Interviewer: What stands out at this site on Enhancer of rudimentary homolog, from Chironomidae?

Designer: A phenylalanine on a target helix, surrounded by hydrophobic side chains from the minibinder's first two helices. All structures and binding effects here are model predictions, not experimental findings.

Interviewer: The target sequence is MVHLILLIQFSSNPKSKHYYDFESIPDAVKHICTLYEEKLKKINQKVPYITYDIMNLYQYVDELQDCSMLVDRGDGRNYIAYPKLWVKQKIFHILRHEVPE

The starting binder is GSEEYAYYFKASNGKLAMAGAYLLLEMGDSLEDEEIEEILEVILENAEKEEGYLPEIIELLKKILEKGKVKSKEMKELLKRVIKRLEEIAQ

Structure prediction before any mutation:
């Protein structure tokens, strides 16, 4: 079991910082996708179906002031910190395994 | 085939080759050889699906080589072979 803290700062305002707890990197990546999908819903209320590609998701992540993952190594004290670029690499790794047939 | 009906808000695997090229440009010098090789393989696997974007992908890969973002001799040679292969597909 892995504990992970996803930090997202939406704007330059420090009060826009949010922290999310997950038990895996795939769950944190899914949450990032959910946040982007909520933004898409607000923009595209006329369309019942929305698909997006990884470059769209990367642009969304790049627009965030901060997007980091702190991953617990199992002792509650030693975390590996993944800054925005590493988060994008984790997104790449997760999404490449969702191959259409 | 389109999967919009089955997945209202699903991230698609479209543009994986483009994303891989940008990832190498941004952080290739911070990646291990195995990670670089994985990205290059994904680029090759998706080249035909992203054929309309191959000129841009090729330009990005040449820029990655020119900027020295891929440092090991082995991975530089692999990158050169990937560029050549994409140029063949794009013709």

How do they meet?

Designer: That phenylalanine is F92, contacted by binder L16, A19, L23, I39 and V42. The binder's first strand pairs with the target strand around I50.

Interviewer: The first step makes Y8→L in that binder strand and L23→M in helix 1. What happens?

Designer: The pair is predicted to weaken binding. L8 still lies against target Y49 and adds a backbone hydrogen bond to P48. M23 keeps leucine's contacts with target K88, Q89 and F92 and reaches Y58. Binder E45 loses its salt bridge to R96, but neither change can be singled out.

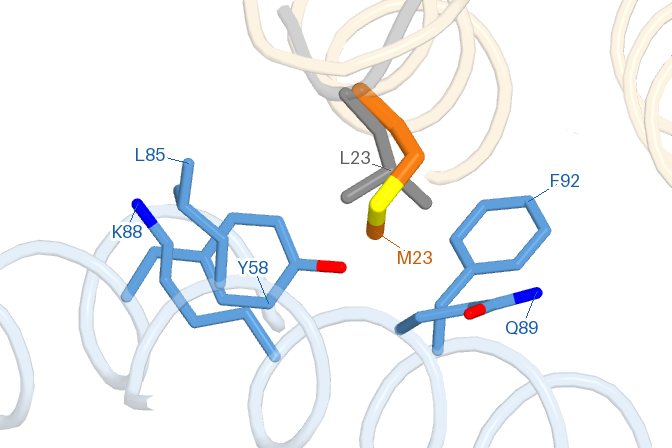
L23→M near target Y58, K88, Q89 and F92, with the old side chain gray, the new one orange and target residues blue. In every panel, a dashed line is a polar contact in that particular model; the description keeps to bonds found in a majority of the models.

Interviewer: What about G20→S in helix 1?

Designer: Computed binding drops sharply. Glycine only grazes target F92, whereas serine presses against it, and binder A19 loses F92 while L23 loses K88. Even a small side chain probably holds the helix off the target here.

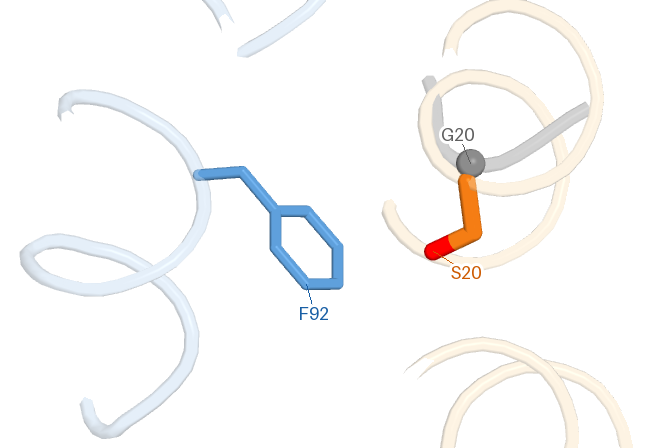
G20→S beside target F92.

Interviewer: And N13→Y with A19→I, in the same helix?

Designer: That scores below the working design, still the starting binder. Y13 gives up asparagine's contact with target P100, while I19 adds M55 to alanine's I54, Y58 and F92. The pose shifts, moving binder F9 from E37, K41 and I50 to Y52 and D53. The added bulk may be responsible.

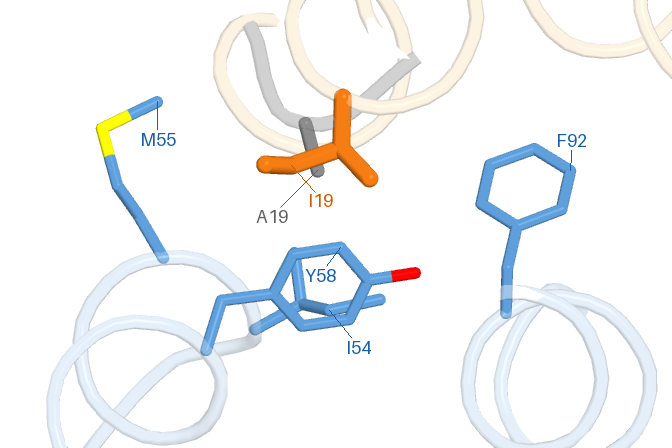
A19→I among target I54, M55, Y58 and F92.

Interviewer: How does E26→N fare, at the end of helix 1?

Designer: Predicted affinity increases, and this becomes the working design. Glutamate forms a salt bridge with target K88 but sits near the negative D62. Neutral asparagine keeps the contact with L85, and binder Y22 now rests against Y58 and K88, hydrogen-bonding to the lysine. Relieved repulsion and a better seated Y22 plausibly outweigh the salt bridges lost here and at binder K15 and E45.

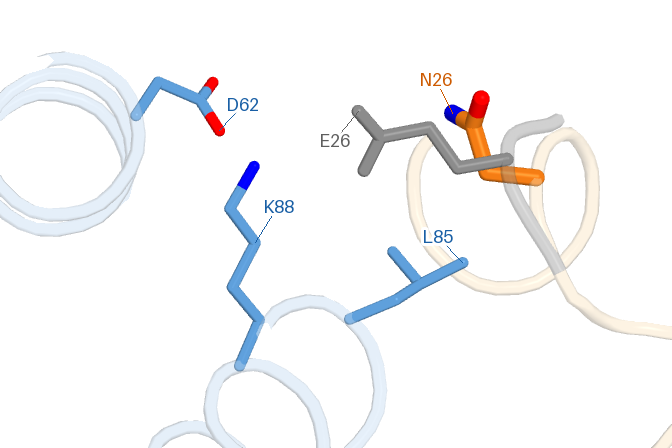
E26→N with target D62, L85 and K88.

Interviewer: Then S12→I, in the loop before helix 1, with A19→P?

Designer: The calculation strongly disfavors them and finds no reliable pose. Serine had hydrogen-bonded to the backbone of target Y52, which isoleucine's side chain cannot do. Proline lacks the amide hydrogen a helix needs and may distort the stretch facing F92. Either could be the cause.

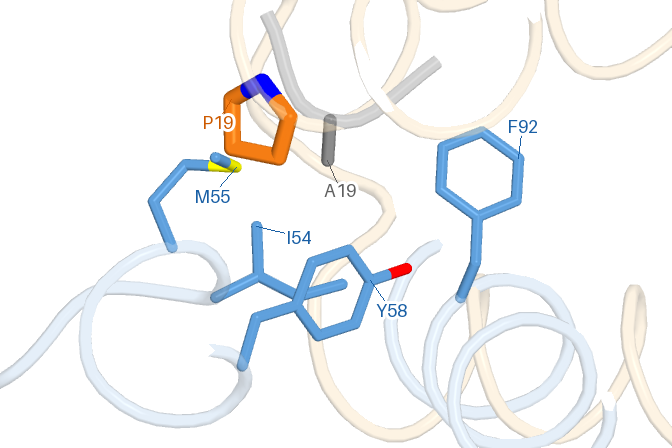
A19→P, overlaid on the earlier pose, near target I54, Y58 and F92.

Interviewer: What does S2→P do, at the binder's N-terminus?

Designer: Computed binding goes down. Neither residue makes lasting contact with the target. Binder Y22 loses Y58 and K88 while K15 regains its salt bridge to D53, but nothing local explains this.

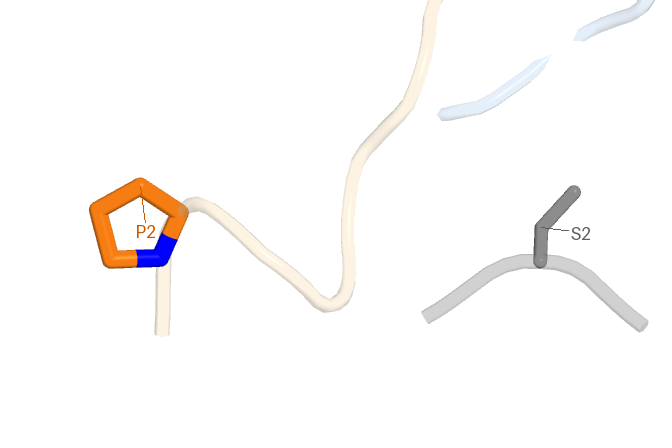
S2→P, with no target residue close enough to draw.

Interviewer: And Y5→W, before the strand, with E35→V in helix 2?

Designer: They score far below the working design. Tyrosine's faint contact with target K46 disappears, valine brushes only Q89 where glutamate also brushed W86, and binder L23 loses Y58. These small differences leave so large a drop unexplained.

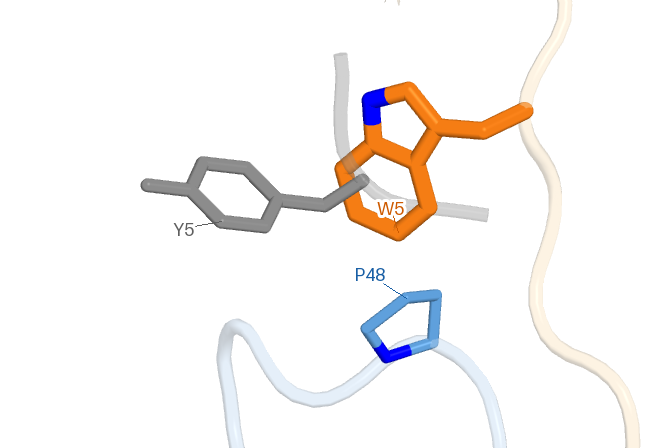
Y5→W near target P48.

Interviewer: Suppose Y5→A comes with L23→K?

Designer: Predicted affinity falls steeply, with no dependable pose. Lysine puts a charge where leucine nestled against target F92, Y58, Q89 and the positive K88. That looks costly, although losing the ring at binder position 5 may also matter.

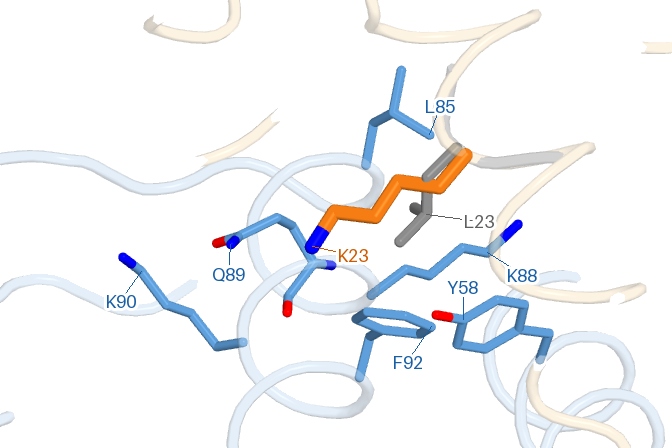
L23→K, overlaid on the earlier pose, near target Y58, K88, Q89 and F92.

Interviewer: What about K10→L, just after the strand?

Designer: This alone is predicted to weaken binding greatly, and the pose becomes uncertain. K10 lies against target T51 and makes backbone hydrogen bonds with I50 and Y52. Leucine could make those same bonds, so lysine's side chain seems to matter, perhaps by favoring this loop shape or tolerating water.

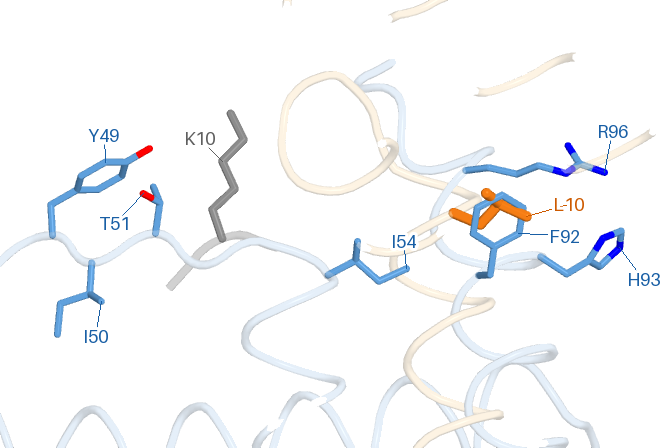
K10→L, overlaid on the earlier pose, near target I50 and T51.

Interviewer: How do Y7→M and F9→M fare in the strand?

Designer: Computed binding is about unchanged, so neither is kept. M7 trades target V47 for E37 and I50 while holding K41. M9 retains only E37, losing L40, K41 and I50. One flexible hydrophobic side chain seems to cover some ground the other vacates.

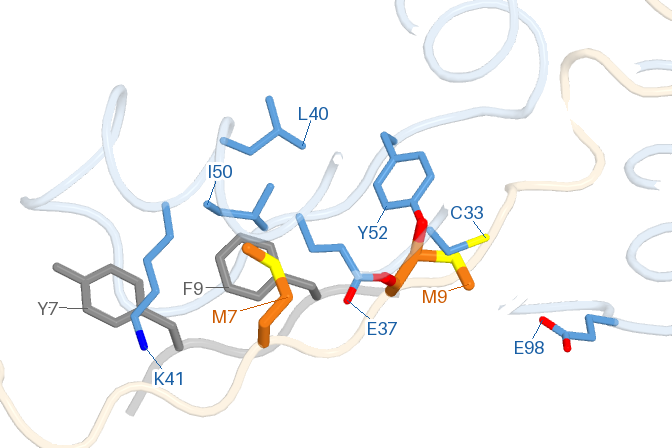
Y7→M and F9→M near target E37, L40, K41 and I50.

Interviewer: And K10→E together with A19→R?

Designer: Both together are heavily disfavored by the calculation, which settles on no clear pose. Glutamate reverses the charge beside target T51, and arginine brings a long, charged side chain to alanine's place among I54, Y58 and F92. Either could disrupt the fit.

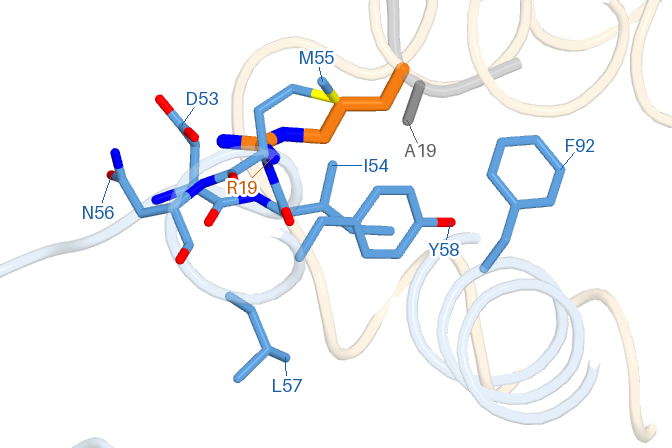
A19→R, overlaid on the earlier pose, near target I54, Y58 and F92.

Interviewer: What if Y8→L is paired with L23→W?

Designer: Computed binding plunges, leaving no trustworthy pose. Tryptophan may be too large for leucine's space between target Y58, K88, Q89 and F92. Y8→L, which removes the ring against Y49, also accompanied the milder decline with M23. That points toward tryptophan, though the working design differs between those steps.

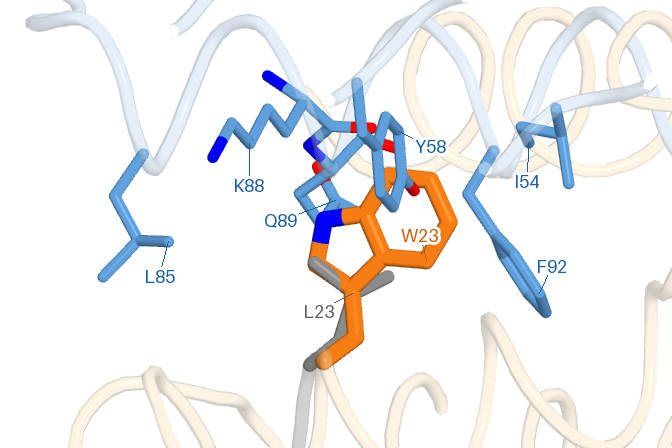
L23→W, overlaid on the earlier pose, near target Y58, K88, Q89 and F92.

Interviewer: And Y7→M by itself?

Designer: It scores level with the working design and is not carried forward. Methionine keeps target K41 and V47 and adds P48 and I50. The aromatic ring appears dispensable, and extra contacts bring no predicted gain.

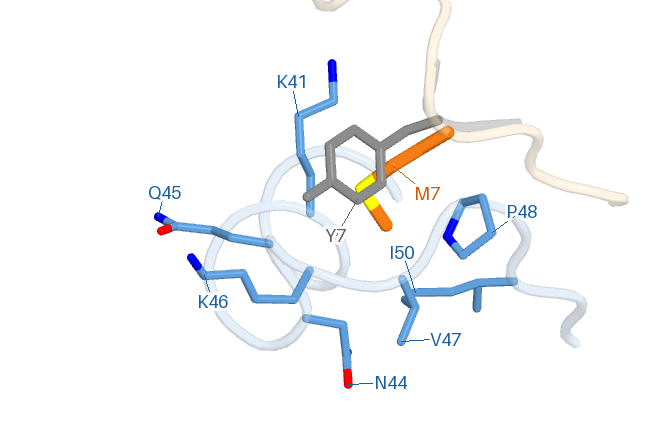
Y7→M near target K41, V47, P48 and I50.

Interviewer: What about Y7→T with M27→Y, in the loop after helix 1?

Designer: Predicted affinity decreases greatly. T7 hydrogen-bonds to the backbone of target V47 and touches I50 but loses K41. Y27 keeps L85 and exchanges W86 and Q89 for K88, while binder Y22 loses K88. The new ring may displace Y22, though the shorter threonine could contribute. Restored salt bridges at binder K15 and E45 do not compensate.

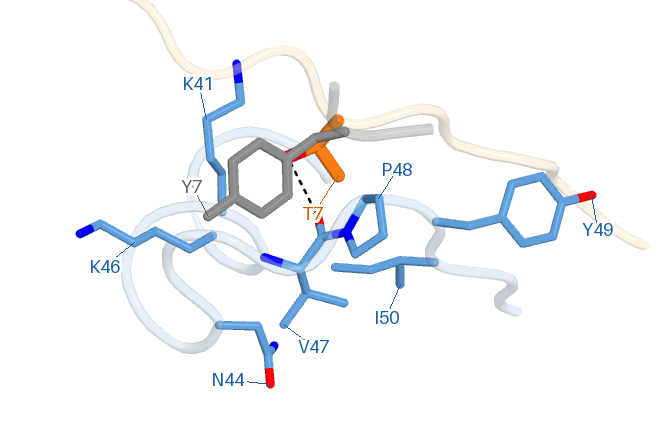
Y7→T near target K41, V47 and I50.

Interviewer: How about V42→T and N46→T in helix 2?

Designer: The calculation favors them, and both enter the working design. T42, similar in shape to valine but polar, keeps target F92 and loses R96. Position 46 has no stable target contact either way. Binder F9 and A11 also shed contacts, so the interface offers no clear reason for the gain.

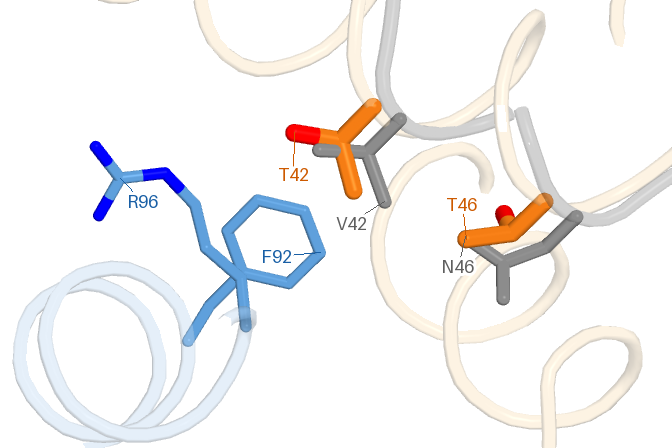
V42→T and N46→T, with target F92 and R96.

Interviewer: And A11→P, in the loop before helix 1, with K80→E in helix 4?

Designer: Predicted affinity holds about steady, and neither stays. Proline settles against target E98 and V99, which alanine only skimmed, and binder A6 gains Y49. Position 80 remains out of contact.

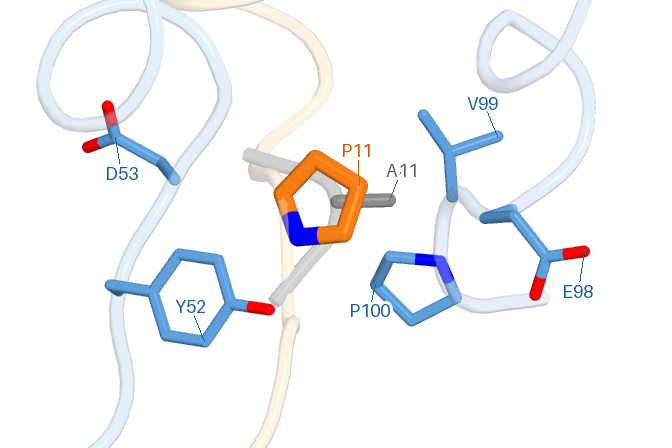
A11→P near target E98, V99 and P100.

Interviewer: What if A11→P comes with L16→I in helix 1?

Designer: That is predicted to strengthen binding, and both are kept. P11 again meets target E98 and V99. I16 retains leucine's I54 and R96 and adds F92 and V99, while binder S12 gains a backbone hydrogen bond to D53, N13 reaches V99 and T42 recovers R96. The previous step hints that isoleucine's branched shape matters, but it never appears without proline.

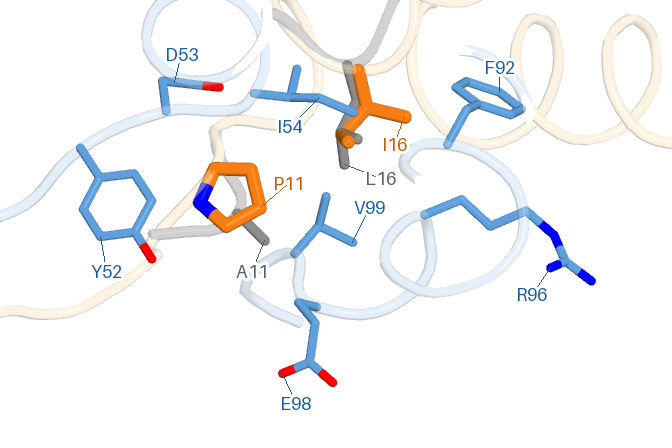
L16→I and A11→P among target I54, F92, R96, E98 and V99.

Interviewer: Which design comes out best overall?

Designer: This last one, carrying A11→P, L16→I, E26→N, V42→T and N46→T. It scores far above the start, with a confidently predicted interface.

Its sequence is GSEEYAYYFKPSNGKIAMAGAYLLLNMGDSLEDEEIEEILETILETAEKEEGYLPEIIELLKKILEKGKVKSKEMKELLKRVIKRLEEIAQ

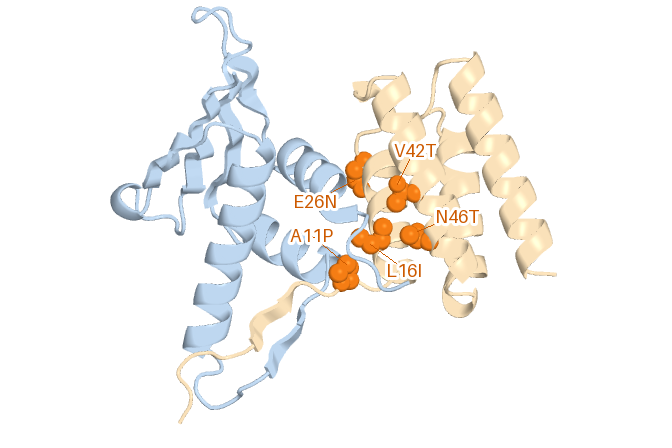
The final complex, with the target pale blue, the binder pale orange and the changed side chains as orange spheres.

Interviewer: So what does this target want from a binder?

Designer: The predictions favor close hydrophobic packing around target F92, from binder I16, A19, L23 and I39, with T42 alongside and glycine leaving room at 20. They also favor backbone pairing along target P48 to Y52, with K10 retained. Tyrosine or methionine serves at binder position 7, and the final model has Y8 against target Y49, F9 against Y52 and L95, and P11 against E98 and V99.

Around the edges, they favor neutral N26 near target D62, Y22 against K88, M27 against W86, and E38 engaging H93 and R96. They disfavor serine at 20 and leucine at 10. Bulk, charge or proline at 19, and lysine or tryptophan at 23, also look unwise, though that evidence comes only from paired changes.